A binder for this site on the eukaryotic large ribosomal subunit protein eL38 faced a mixed chemical problem. Lysines, glutamates and an arginine lay among hydrophobic side chains on a helical surface, beside a loop containing prolines and a glycine. Covering such a surface means displacing water from greasy and charged groups alike.

The target sequence was: MLNGVLFPSPSLRLERRTSPGSHLYIKMPKQIHEIKDFLVTARRKDAKSVKIKKTKDSVKFKVRCSRYLYTLVIQDKEKADKLKQSLPPGLAVKELK

The starting antibody Fv was: VH: EVQLVQSGAEVKKPGSSVKVSCKASGYNSTIPQLHWVRQAPGQGLEWIGEIDDFLDYDNYNQKFKDRATLTVDKSTSTAYMELSSLRSEDTAVYYCARPNRNLRRSQALIIWGQGTLVTVSS VL: DIQMTQSPSSVSASVGDRVTITCKASQGISNFLAWYQQKPGKSPKLLIYAANSLQSGVPSRFSDSGSGTDFTLTISSLQPEDFATYFCQQAFGAPWTFGGGTKVEIK

In silico complex, binder last:
């Protein structure tokens, strides 16, 4: 019965199958890969806030818009510091521990 | 400290293009974040746009988006502002300027180039 | 675009005078306002940023009051080196916009 399942990666497919549709969509952030696209998103009129979390290996920026939570992950701490200074002035910014 | 040295004055005909250079010194591996601002003779200041080579990001005043191009040449530590389809109203001093990096998103332009006069006339 | 209305367009003053220059934004800009001084043939020089923060090396006779939409630059006792043109600038939203300028002239 191995071919009948055809799950190439259990982490992604199992999360989709075990998480109900509406809750899964709300809890799954949309990932942004480029700084310029994140800044465009952060300038949207429906952008409400940004949360910044430093980890050992990266800095995560999450912008809350009306429908989605958009996430950018930056490995370079210096780039992350400069990006923080480049966020729109009217946008609420919270740095998490 | 960073200093900004701009190319010399230019006289251009309507319909042509101009490319103003801005060379940053004191930071050889990357060029700083730069803004471009112009000032018509005896008048106020007008923001053209910004480029941040470190973040790979630019942003334009919509008034200029179809005619202005901001670029960086990393090998020479030089930024450029090109303005196409020139008209007499584009006669101005063009400045490159660096924002203060210590501001908490309240950017102000602390270091300015000396300015480049571009004159557009028949 | 956020319009910055600056007044007066010029003022004639004597050394020692108190000079005030106003700047009004077409919408709220919180404290994201800067002031610049420009002398003829020279690049602008930053005086004040974040509405009330004095740039390093700028004399304390320069100050700003206000927030939101209405801002005032004050020179408490005008000095000979203060005869110049002054501009406000908002940094709240792109495009960055400037006031039309105020020329402070010797009387």
């Amino acid at each position: 019965m191995l071919n009948g399942v055809l799950f190439p990666s259990p982490s992604l497919r199992l999360e989709r199958r075990t998480s109900p549709g509406s809750h899964l969509y709300i809890k799954m952030p949309k990932q942004i890969h480029e700084i310029k696209d994140f800044l465009v998103t952060a300038r949207r009129k429906d952008a409400k806030s940004v949360k910044i979390k430093k980890t050992k290996d990266s800095v995560k920026f999450k912008v809350r818009c009306s429908r989605y939570l958009y996430t950018l992950v930056i490995q370079d701490k210096e780039k992350a510091d400069k990006l923080k200074q480049s966020l729109p002035p009217g946008l609420a910014v919270k740095e998490l521990k | 400290e960073v200093q900004l040295v701009q190319s010399g004055a230019e006289v251009k005909k309507p319909g042509s293009s101009v490319k103003v250079s801005c060379k940053a010194s004191g930071y050889n591996s990357t060029i700083p974040q730069l803004h471009w601002v112009r000032q018509a003779p005896g008048q106020g200041l007008e923001w053209i746009g910004e480029i941040d080579d470190f973040l790979d990001y630019d942003n334009y005043n919509q008034k200029f988006k179809d005619r202005a191009t901001l670029t960086v040449d990393k090998s020479t530590s030089t930024a450029y502002m090109e303005l196409s389809s020139l008209r007499s109203e584009d006669t101005a001093v063009y400045y490159c300027a660096r924002p203060n990096r210590n501001l908490r998103r309240s950017q102000a332009l602390i270091i300015w180039g000396q300015g480049t006069l571009v004159t557009v006339s028949s | 675009d956020i319009q910055m209305t600056q007044s007066p367009s010029s003022v004639s003053a004597s050394v020692g005078d108190r000079v005030t220059i106003t700047c009004k934004a077409s919408q709220g800009i919180s404290n994201f306002l800067a002031w610049y001084q420009q002398k003829p043939g020279k690049s602008p020089k930053l005086l004040i940023y974040a509405a009330n923060s004095l740039q390093s090396g700028v004399p304390s006779r320069f100050s700003d009051s206000g927030s939101g939409t209405d801002f005032t630059l004050t020179i408490s006792s005008l000095q000979p080196e203060d005869f110049a043109t002054y501009f406000c600038q908002q940094a709240f939203g792109a495009p960055w916009t400037f006031g039309g300028g105020t020329k402070v002239e010797i009387k």

All structures and outcomes were computed, not measured, with each effect judged by comparing predicted interfaces. Binder residues carry HC or LC for the heavy or light chain, unprefixed residues belong to the target, and numbering is sequential along each chain. Each design was made from the current lead, the best so far, beginning with the starting Fv.

## Design 1: HC L55M

HC Leu55, in CDR-H2, rested against the target's Ile35, Lys79 and Lys82. What HC L55M produced was weaker predicted binding. Methionine kept those partners and also reached Leu83, so the contacts did not explain the loss. Its more flexible chain may have been costlier to hold in place.

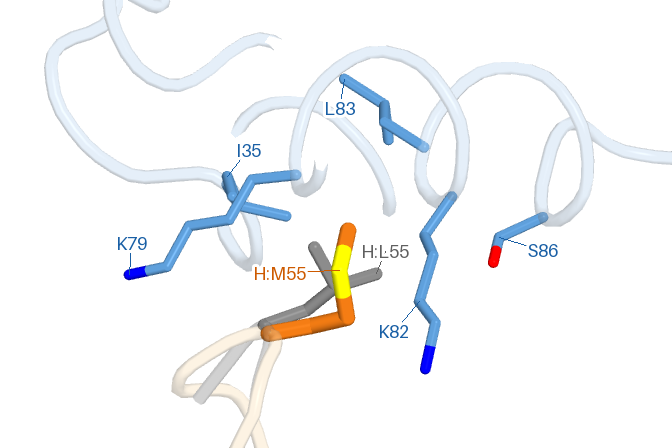
HC L55M near Ile35, Lys79, Lys82 and Leu83, with the old side chain gray, the new one orange and target residues blue. In every panel, a dashed line is a polar contact in that particular model; a bond that most other predictions lack is treated as absent in the text.

## Design 2: HC Q33E + HC R105E

HC Gln33, in CDR-H1, grazed Lys82. HC Arg105, in CDR-H3, lay against Gln85, Leu87, Pro89 and Val93 and hydrogen-bonded to the backbone of Pro88 and Leu91. Think of HC Q33E + HC R105E as a downgrade to predicted binding.

HC Glu33 only brushed Lys82 and Ser86, while HC Glu105 disengaged, plausibly because a carboxylate cannot donate hydrogen bonds. HC Glu50 gained a salt bridge to Arg43 and HC Arg104 met Gln85 and Leu87, apparently without making up the difference.

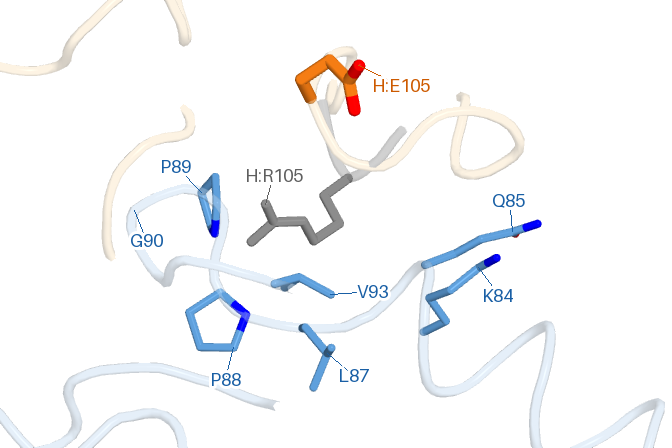
HC R105E with Gln85, Leu87, Pro88, Pro89 and Val93.

## Design 3: HC F54Y + HC R105D

HC Phe54, in CDR-H2, covered Glu78, Lys79 and Lys82, while HC Arg105 held the target loop. HC F54Y + HC R105D is worth a look, because it impaired modelled binding. The tyrosine lost Glu78 and the aspartate found no lasting partner, although HC Arg104 took up Gln85, Leu87 and the Pro88 backbone. Either mutation could have been responsible.

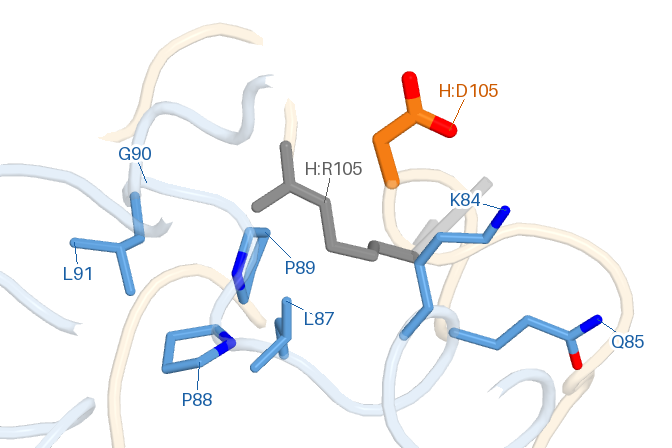
HC R105D with Gln85, Leu87, Pro88, Pro89 and Leu91.

## Design 4: LC F32M

LC Phe32, in CDR-L1, sat against Pro89. Where LC F32M was made, predicted affinity slipped. Methionine still touched Pro89, so the difference may have been one of fit: an aromatic face offers proline a flat, rigid partner that a flexible thioether cannot.

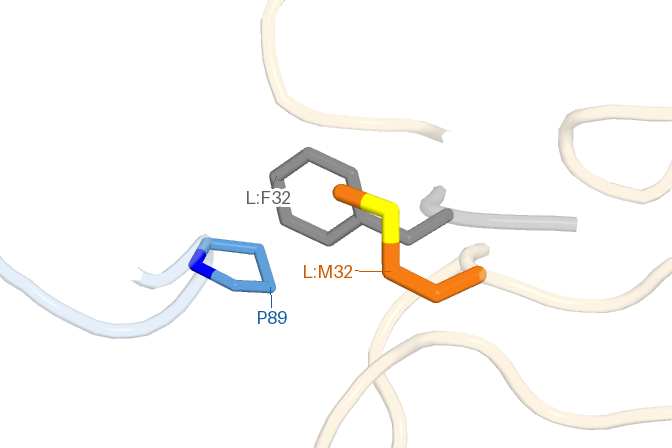
LC F32M beside Pro89.

## Design 5: HC F54H + HC Y57F

HC Phe54 lay over Glu78, Lys79 and Lys82. Its CDR-H2 neighbour HC Tyr57 contacted Lys36, Leu39 and Arg43, hydrogen-bonding to the last. Predicted binding under HC F54H + HC Y57F was impaired. The complex was too uncertain for new contacts to be read, and the effects of a more polar ring and a missing hydroxyl could not be separated.

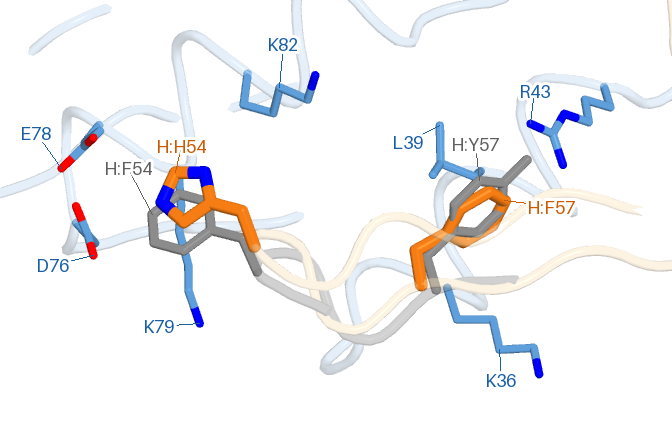
HC F54H + HC Y57F with Lys36, Leu39, Arg43, Glu78, Lys79 and Lys82.

## Design 6: HC F54E + HC L103Y

The HC Phe54 ring on the target helix was changed along with HC Leu103, a CDR-H3 residue that skimmed Gln85. For the modelled complex, HC F54E + HC L103Y was a strongly affinity-reducing change. No reliable pose emerged. Glutamate may have sacrificed hydrophobic packing and repelled Glu78, though the tyrosine could also have contributed.

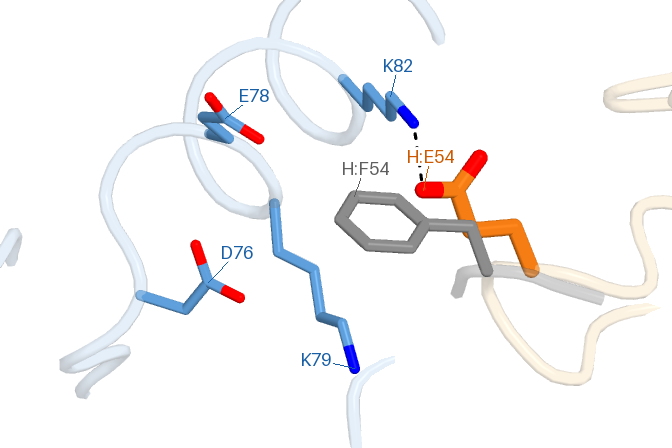
HC F54E with Asp76, Glu78, Lys79 and Lys82.

## Design 7: HC D56W + LC A91Y

HC Asp56, in CDR-H2, sat near the similarly charged Glu34, and LC Ala91, in CDR-L3, just reached Pro89. What HC D56W + LC A91Y produced was much weaker predicted binding. The binder could not be placed with confidence. The added aromatic bulk perhaps cost more than any relief of repulsion returned.

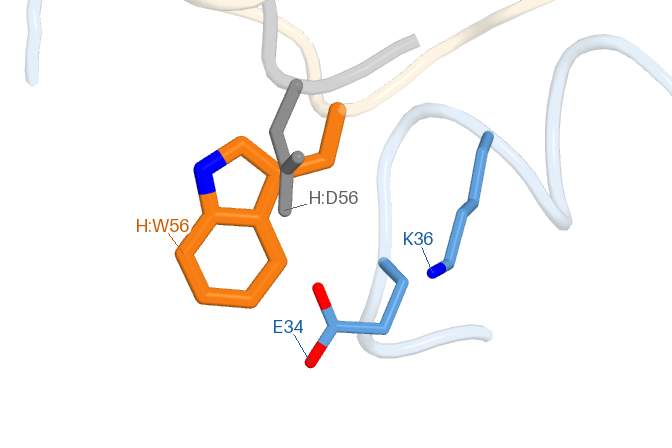
HC D56W laid onto the earlier design's pose, near Glu34 and Lys36.

## Design 8: HC F54V

Here HC Phe54, spanning Glu78, Lys79 and Lys82, was mutated alone. Think of HC F54V as a step down in computed binding. Valine retained only Lys82, suggesting that it was too short for this patch. New contacts from HC Glu50 to Arg43 and from HC Leu55 to Leu83 did not compensate, and the starting Fv remained the current lead.

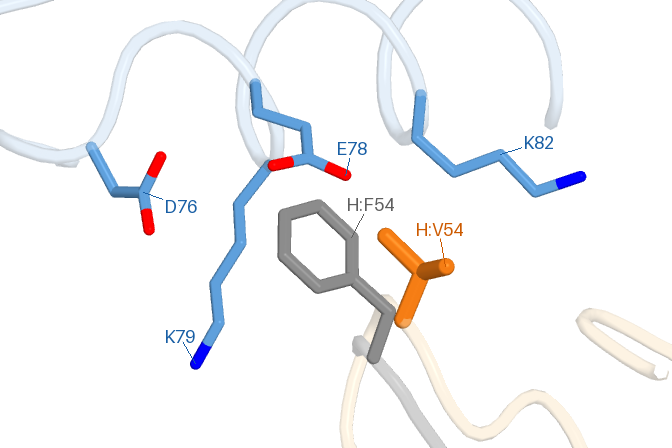
HC F54V with Asp76, Glu78, Lys79 and Lys82.

## Design 9: HC D52I

HC Asp52, in CDR-H2, formed a salt bridge with Lys82. HC D52I deserves a look, because it greatly improved predicted binding, and this design became the current lead.

Isoleucine packed against Lys82 and the pose shifted. Salt bridges formed from HC Glu50 to Arg43 and from HC Asp56 to Lys36, and HC Leu55 reached Leu83. HC Arg105 released Gln85, Leu87 and the Pro88 backbone.

Much of a lysine side chain is hydrocarbon, and a salt bridge does not always repay the cost of stripping water from its charges. Isoleucine probably avoided part of that cost and let CDR-H2 settle more favorably.

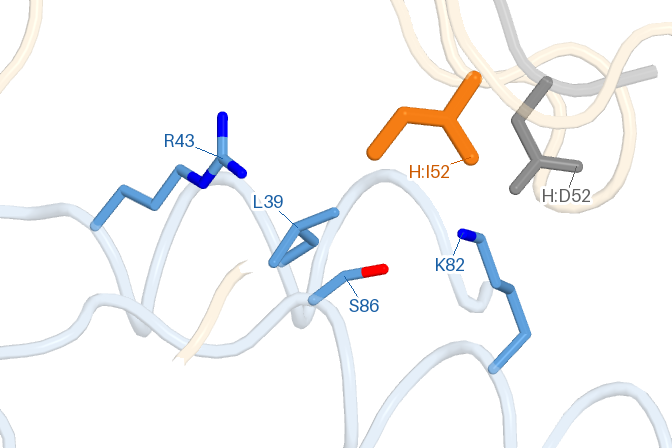
HC D52I with Leu39, Arg43, Lys82 and Ser86.

## Design 10: HC F54W

In the current lead, HC Phe54 still met Glu78, Lys79 and Lys82. Where HC F54W was made, predicted affinity fell sharply. There was no dependable pose to inspect, but tryptophan's fused rings may have exceeded the available room.

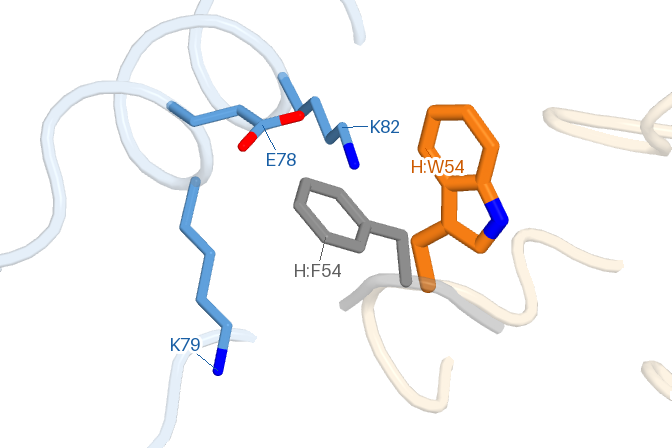
HC F54W with Glu78, Lys79 and Lys82.

## Design 11: HC F54L + LC F92L

HC Phe54 occupied that same patch, while LC Phe92, in CDR-L3, leaned on Gly90. Modelled binding under HC F54L + LC F92L was improved, and both mutations joined HC D52I in the current lead.

HC Leu54 kept Glu78, Lys79 and Lys82, whereas LC Leu92 merely grazed Pro89. HC Leu54 plausibly supplied the reach that valine lacked without aromatic bulk, but neither mutation was tested alone.

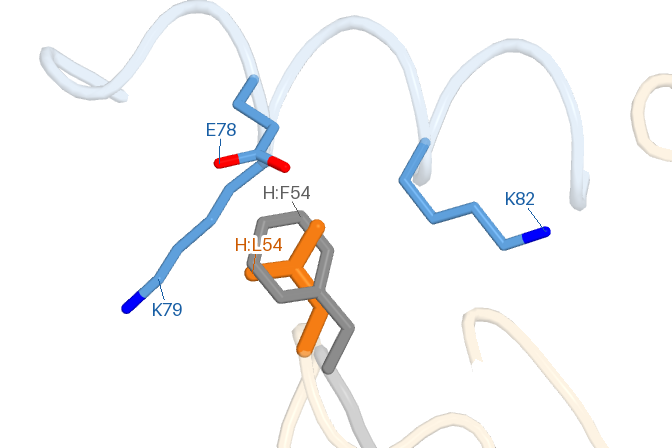
HC F54L with Glu78, Lys79 and Lys82.

## Design 12: HC I52D + HC R104M

HC Ile52 rested on Lys82. HC Arg104, in CDR-H3, now contacted Leu87 and Val93, hydrogen-bonded to the backbone of Pro88 and Leu91, and shared a main-chain hydrogen bond with Gln85. For the computed complex, HC I52D + HC R104M reduced affinity greatly.

HC Asp52 regained its Lys82 salt bridge, and HC Met104 lay against Lys82 and Gln85. As the pose moved, HC Asp58 replaced HC Asp56 at Lys36, HC Arg105 engaged Gln85 and HC Tyr57 lost Val40. Given Design 9, the restored aspartate was a likely cause, though the methionine may have added to it.

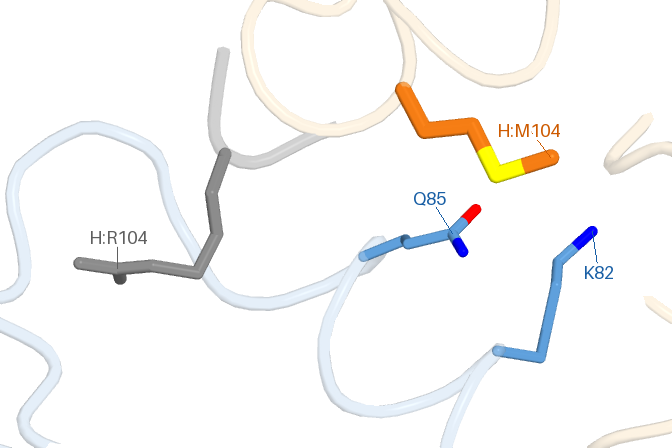
HC R104M near Lys82 and Gln85, with the old binder laid onto the new pose.

## Design 13: HC Y57F

HC Tyr57 lay across Lys36, Leu39, Val40 and Arg43, with a hydrogen bond to Arg43. What HC Y57F produced was essentially unaltered predicted binding, and it was not carried forward. Phenylalanine kept the packing without the hydrogen bond, while HC Arg104 lost Leu87 and its bond to Leu91. The hydroxyl seemed dispensable, hinting that histidine was the problem in Design 5, albeit in a different background.

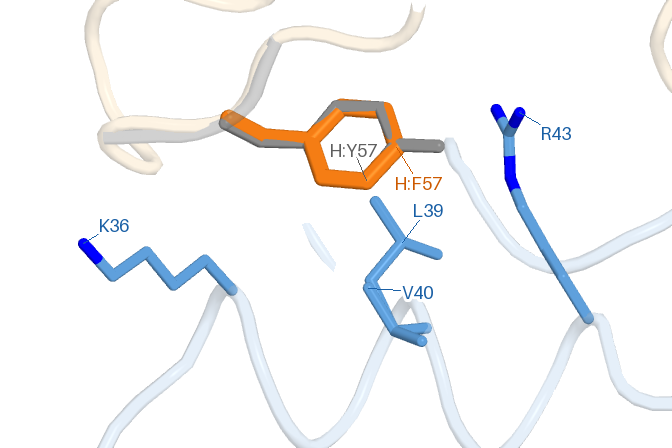
HC Y57F with Lys36, Leu39, Val40 and Arg43.

## Design 14: HC L103K + HC Q107R

In CDR-H3, HC Leu103 touched Ser86 and shared a backbone hydrogen bond with Gln85, while HC Gln107 brushed Pro89. Think of HC L103K + HC Q107R as roughly neutral for predicted binding, leaving the current lead in place. The lysine made no persistent contact and the arginine settled against Pro89, so a loss and a gain may have cancelled.

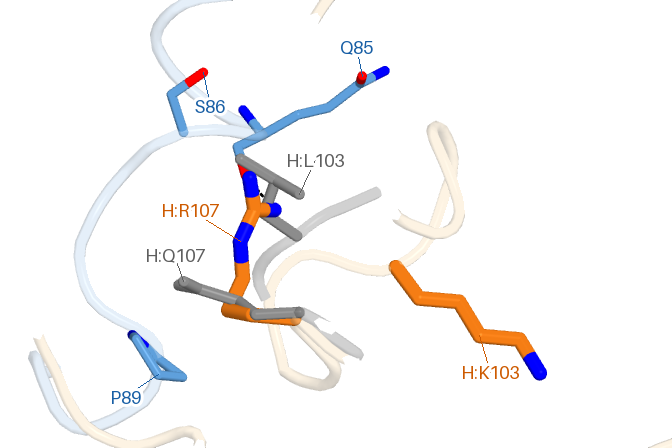
HC L103K + HC Q107R with Gln85, Ser86 and Pro89.

## Design 15: HC L103S + HC R104P

HC Leu103 and HC Arg104 both bonded to the Gln85 backbone, and the arginine also held the target loop. HC L103S + HC R104P merits a look, because it hardly moved predicted binding. The pair was not kept.

Serine disengaged and proline only skimmed Gln85. However, HC Arg101 gained a backbone hydrogen bond with Gln85, and HC Arg105 contacted Gln85 and Leu87. Neighbouring arginines apparently covered for the loss.

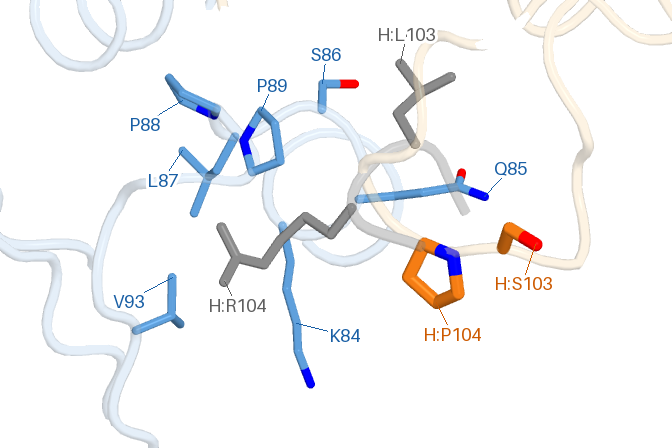
HC L103S + HC R104P with Gln85, Ser86, Leu87, Pro88 and Val93.

## Design 16: HC L55T + HC R101W

HC Leu55 nestled among Ile35, Lys79, Lys82 and Leu83, whereas HC Arg101 only lightly touched Lys82 and Gln85. Where HC L55T + HC R101W was made, expected affinity dropped steeply. The pose was unresolved. Short, polar threonine probably suited the hydrophobic patch poorly, but the tryptophan could also have disturbed CDR-H3.

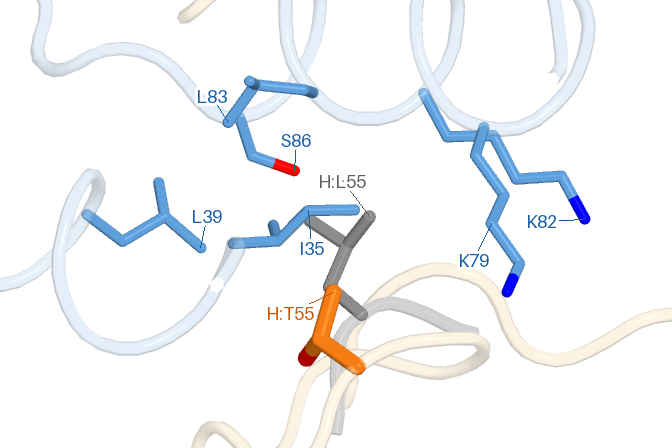
HC L55T with Ile35, Leu39, Lys79, Lys82 and Leu83.

## Design 17: HC N28G

HC Asn28, in CDR-H1, had no stable contact with the target. Predicted binding under HC N28G was about preserved, and the current lead stood. Glycine made no lasting contact either, consistent with a position outside the interface.

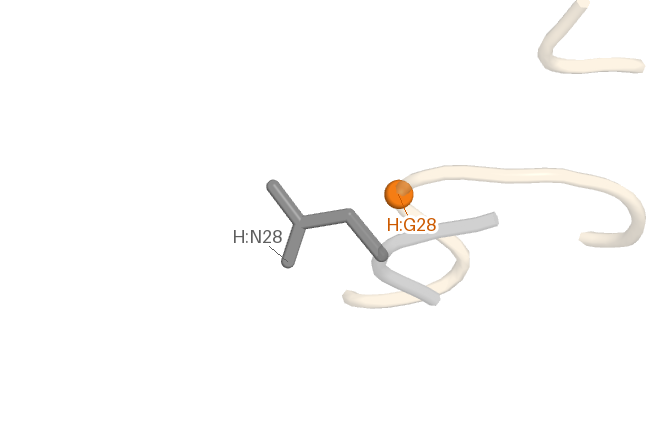
HC N28G, with no target residue near enough to draw.

## Design 18: HC L54Y + LC A91V

HC Leu54 spanned Glu78, Lys79 and Lys82, and LC Ala91 grazed Pro89. For the modelled complex, HC L54Y + LC A91V was an affinity-reducing change. Tyrosine kept only Lys82 and valine found no steady partner, while HC Ile52 lost Lys82 and HC Leu55 lost Lys79. The larger ring may have unseated its neighbours, although its effect was not isolated.

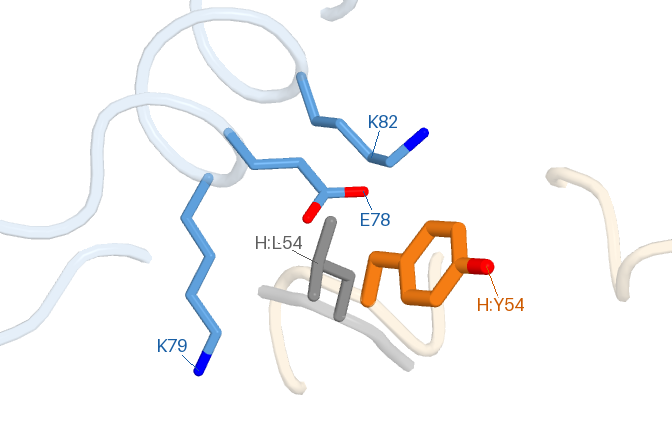
HC L54Y with Glu78, Lys79 and Lys82.

## The final design and its lessons

Design 11, carrying HC D52I + HC F54L + LC F92L, was the best overall. Its interface was confidently modelled, and its predicted binding was far better than that of the starting Fv.

Its sequence was: VH: EVQLVQSGAEVKKPGSSVKVSCKASGYNSTIPQLHWVRQAPGQGLEWIGEIIDLLDYDNYNQKFKDRATLTVDKSTSTAYMELSSLRSEDTAVYYCARPNRNLRRSQALIIWGQGTLVTVSS VL: DIQMTQSPSSVSASVGDRVTITCKASQGISNFLAWYQQKPGKSPKLLIYAANSLQSGVPSRFSDSGSGTDFTLTISSLQPEDFATYFCQQALGAPWTFGGGTKVEIK

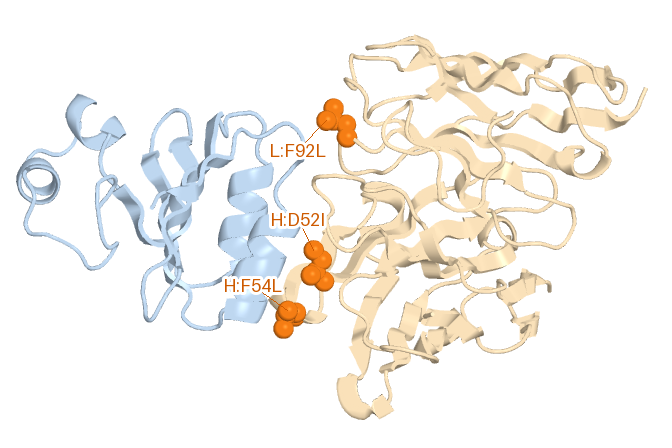
The whole final complex, with the target pale blue, the binder pale orange and side chains that differ from the start as orange spheres.

The predictions favored a hydrophobic CDR-H2 against the target helices: HC Ile52 on Lys82, a medium-sized HC Leu54 across Glu78, Lys79 and Lys82, and HC Leu55 reaching Ile35 and Leu83. At HC position 57, either tyrosine or phenylalanine served to cover Leu39 and Val40. Salt bridges from HC Glu50 to Arg43 and from HC Asp56 to Lys36 accompanied this packing.

At the target loop, they favored the aromatic LC Phe32 on Pro89 and a CDR-H3 arginine near Gln85 and Leu87, with some freedom over which arginine served. They argued against aspartate at HC position 52 despite its salt bridge, valine or tryptophan at HC position 54, and methionine at HC position 55 or LC position 32. With less certainty, because those mutations came in pairs, they also disfavored polar residues at HC positions 54 and 55, acids at HC position 105, and added bulk at HC position 56 or LC position 91.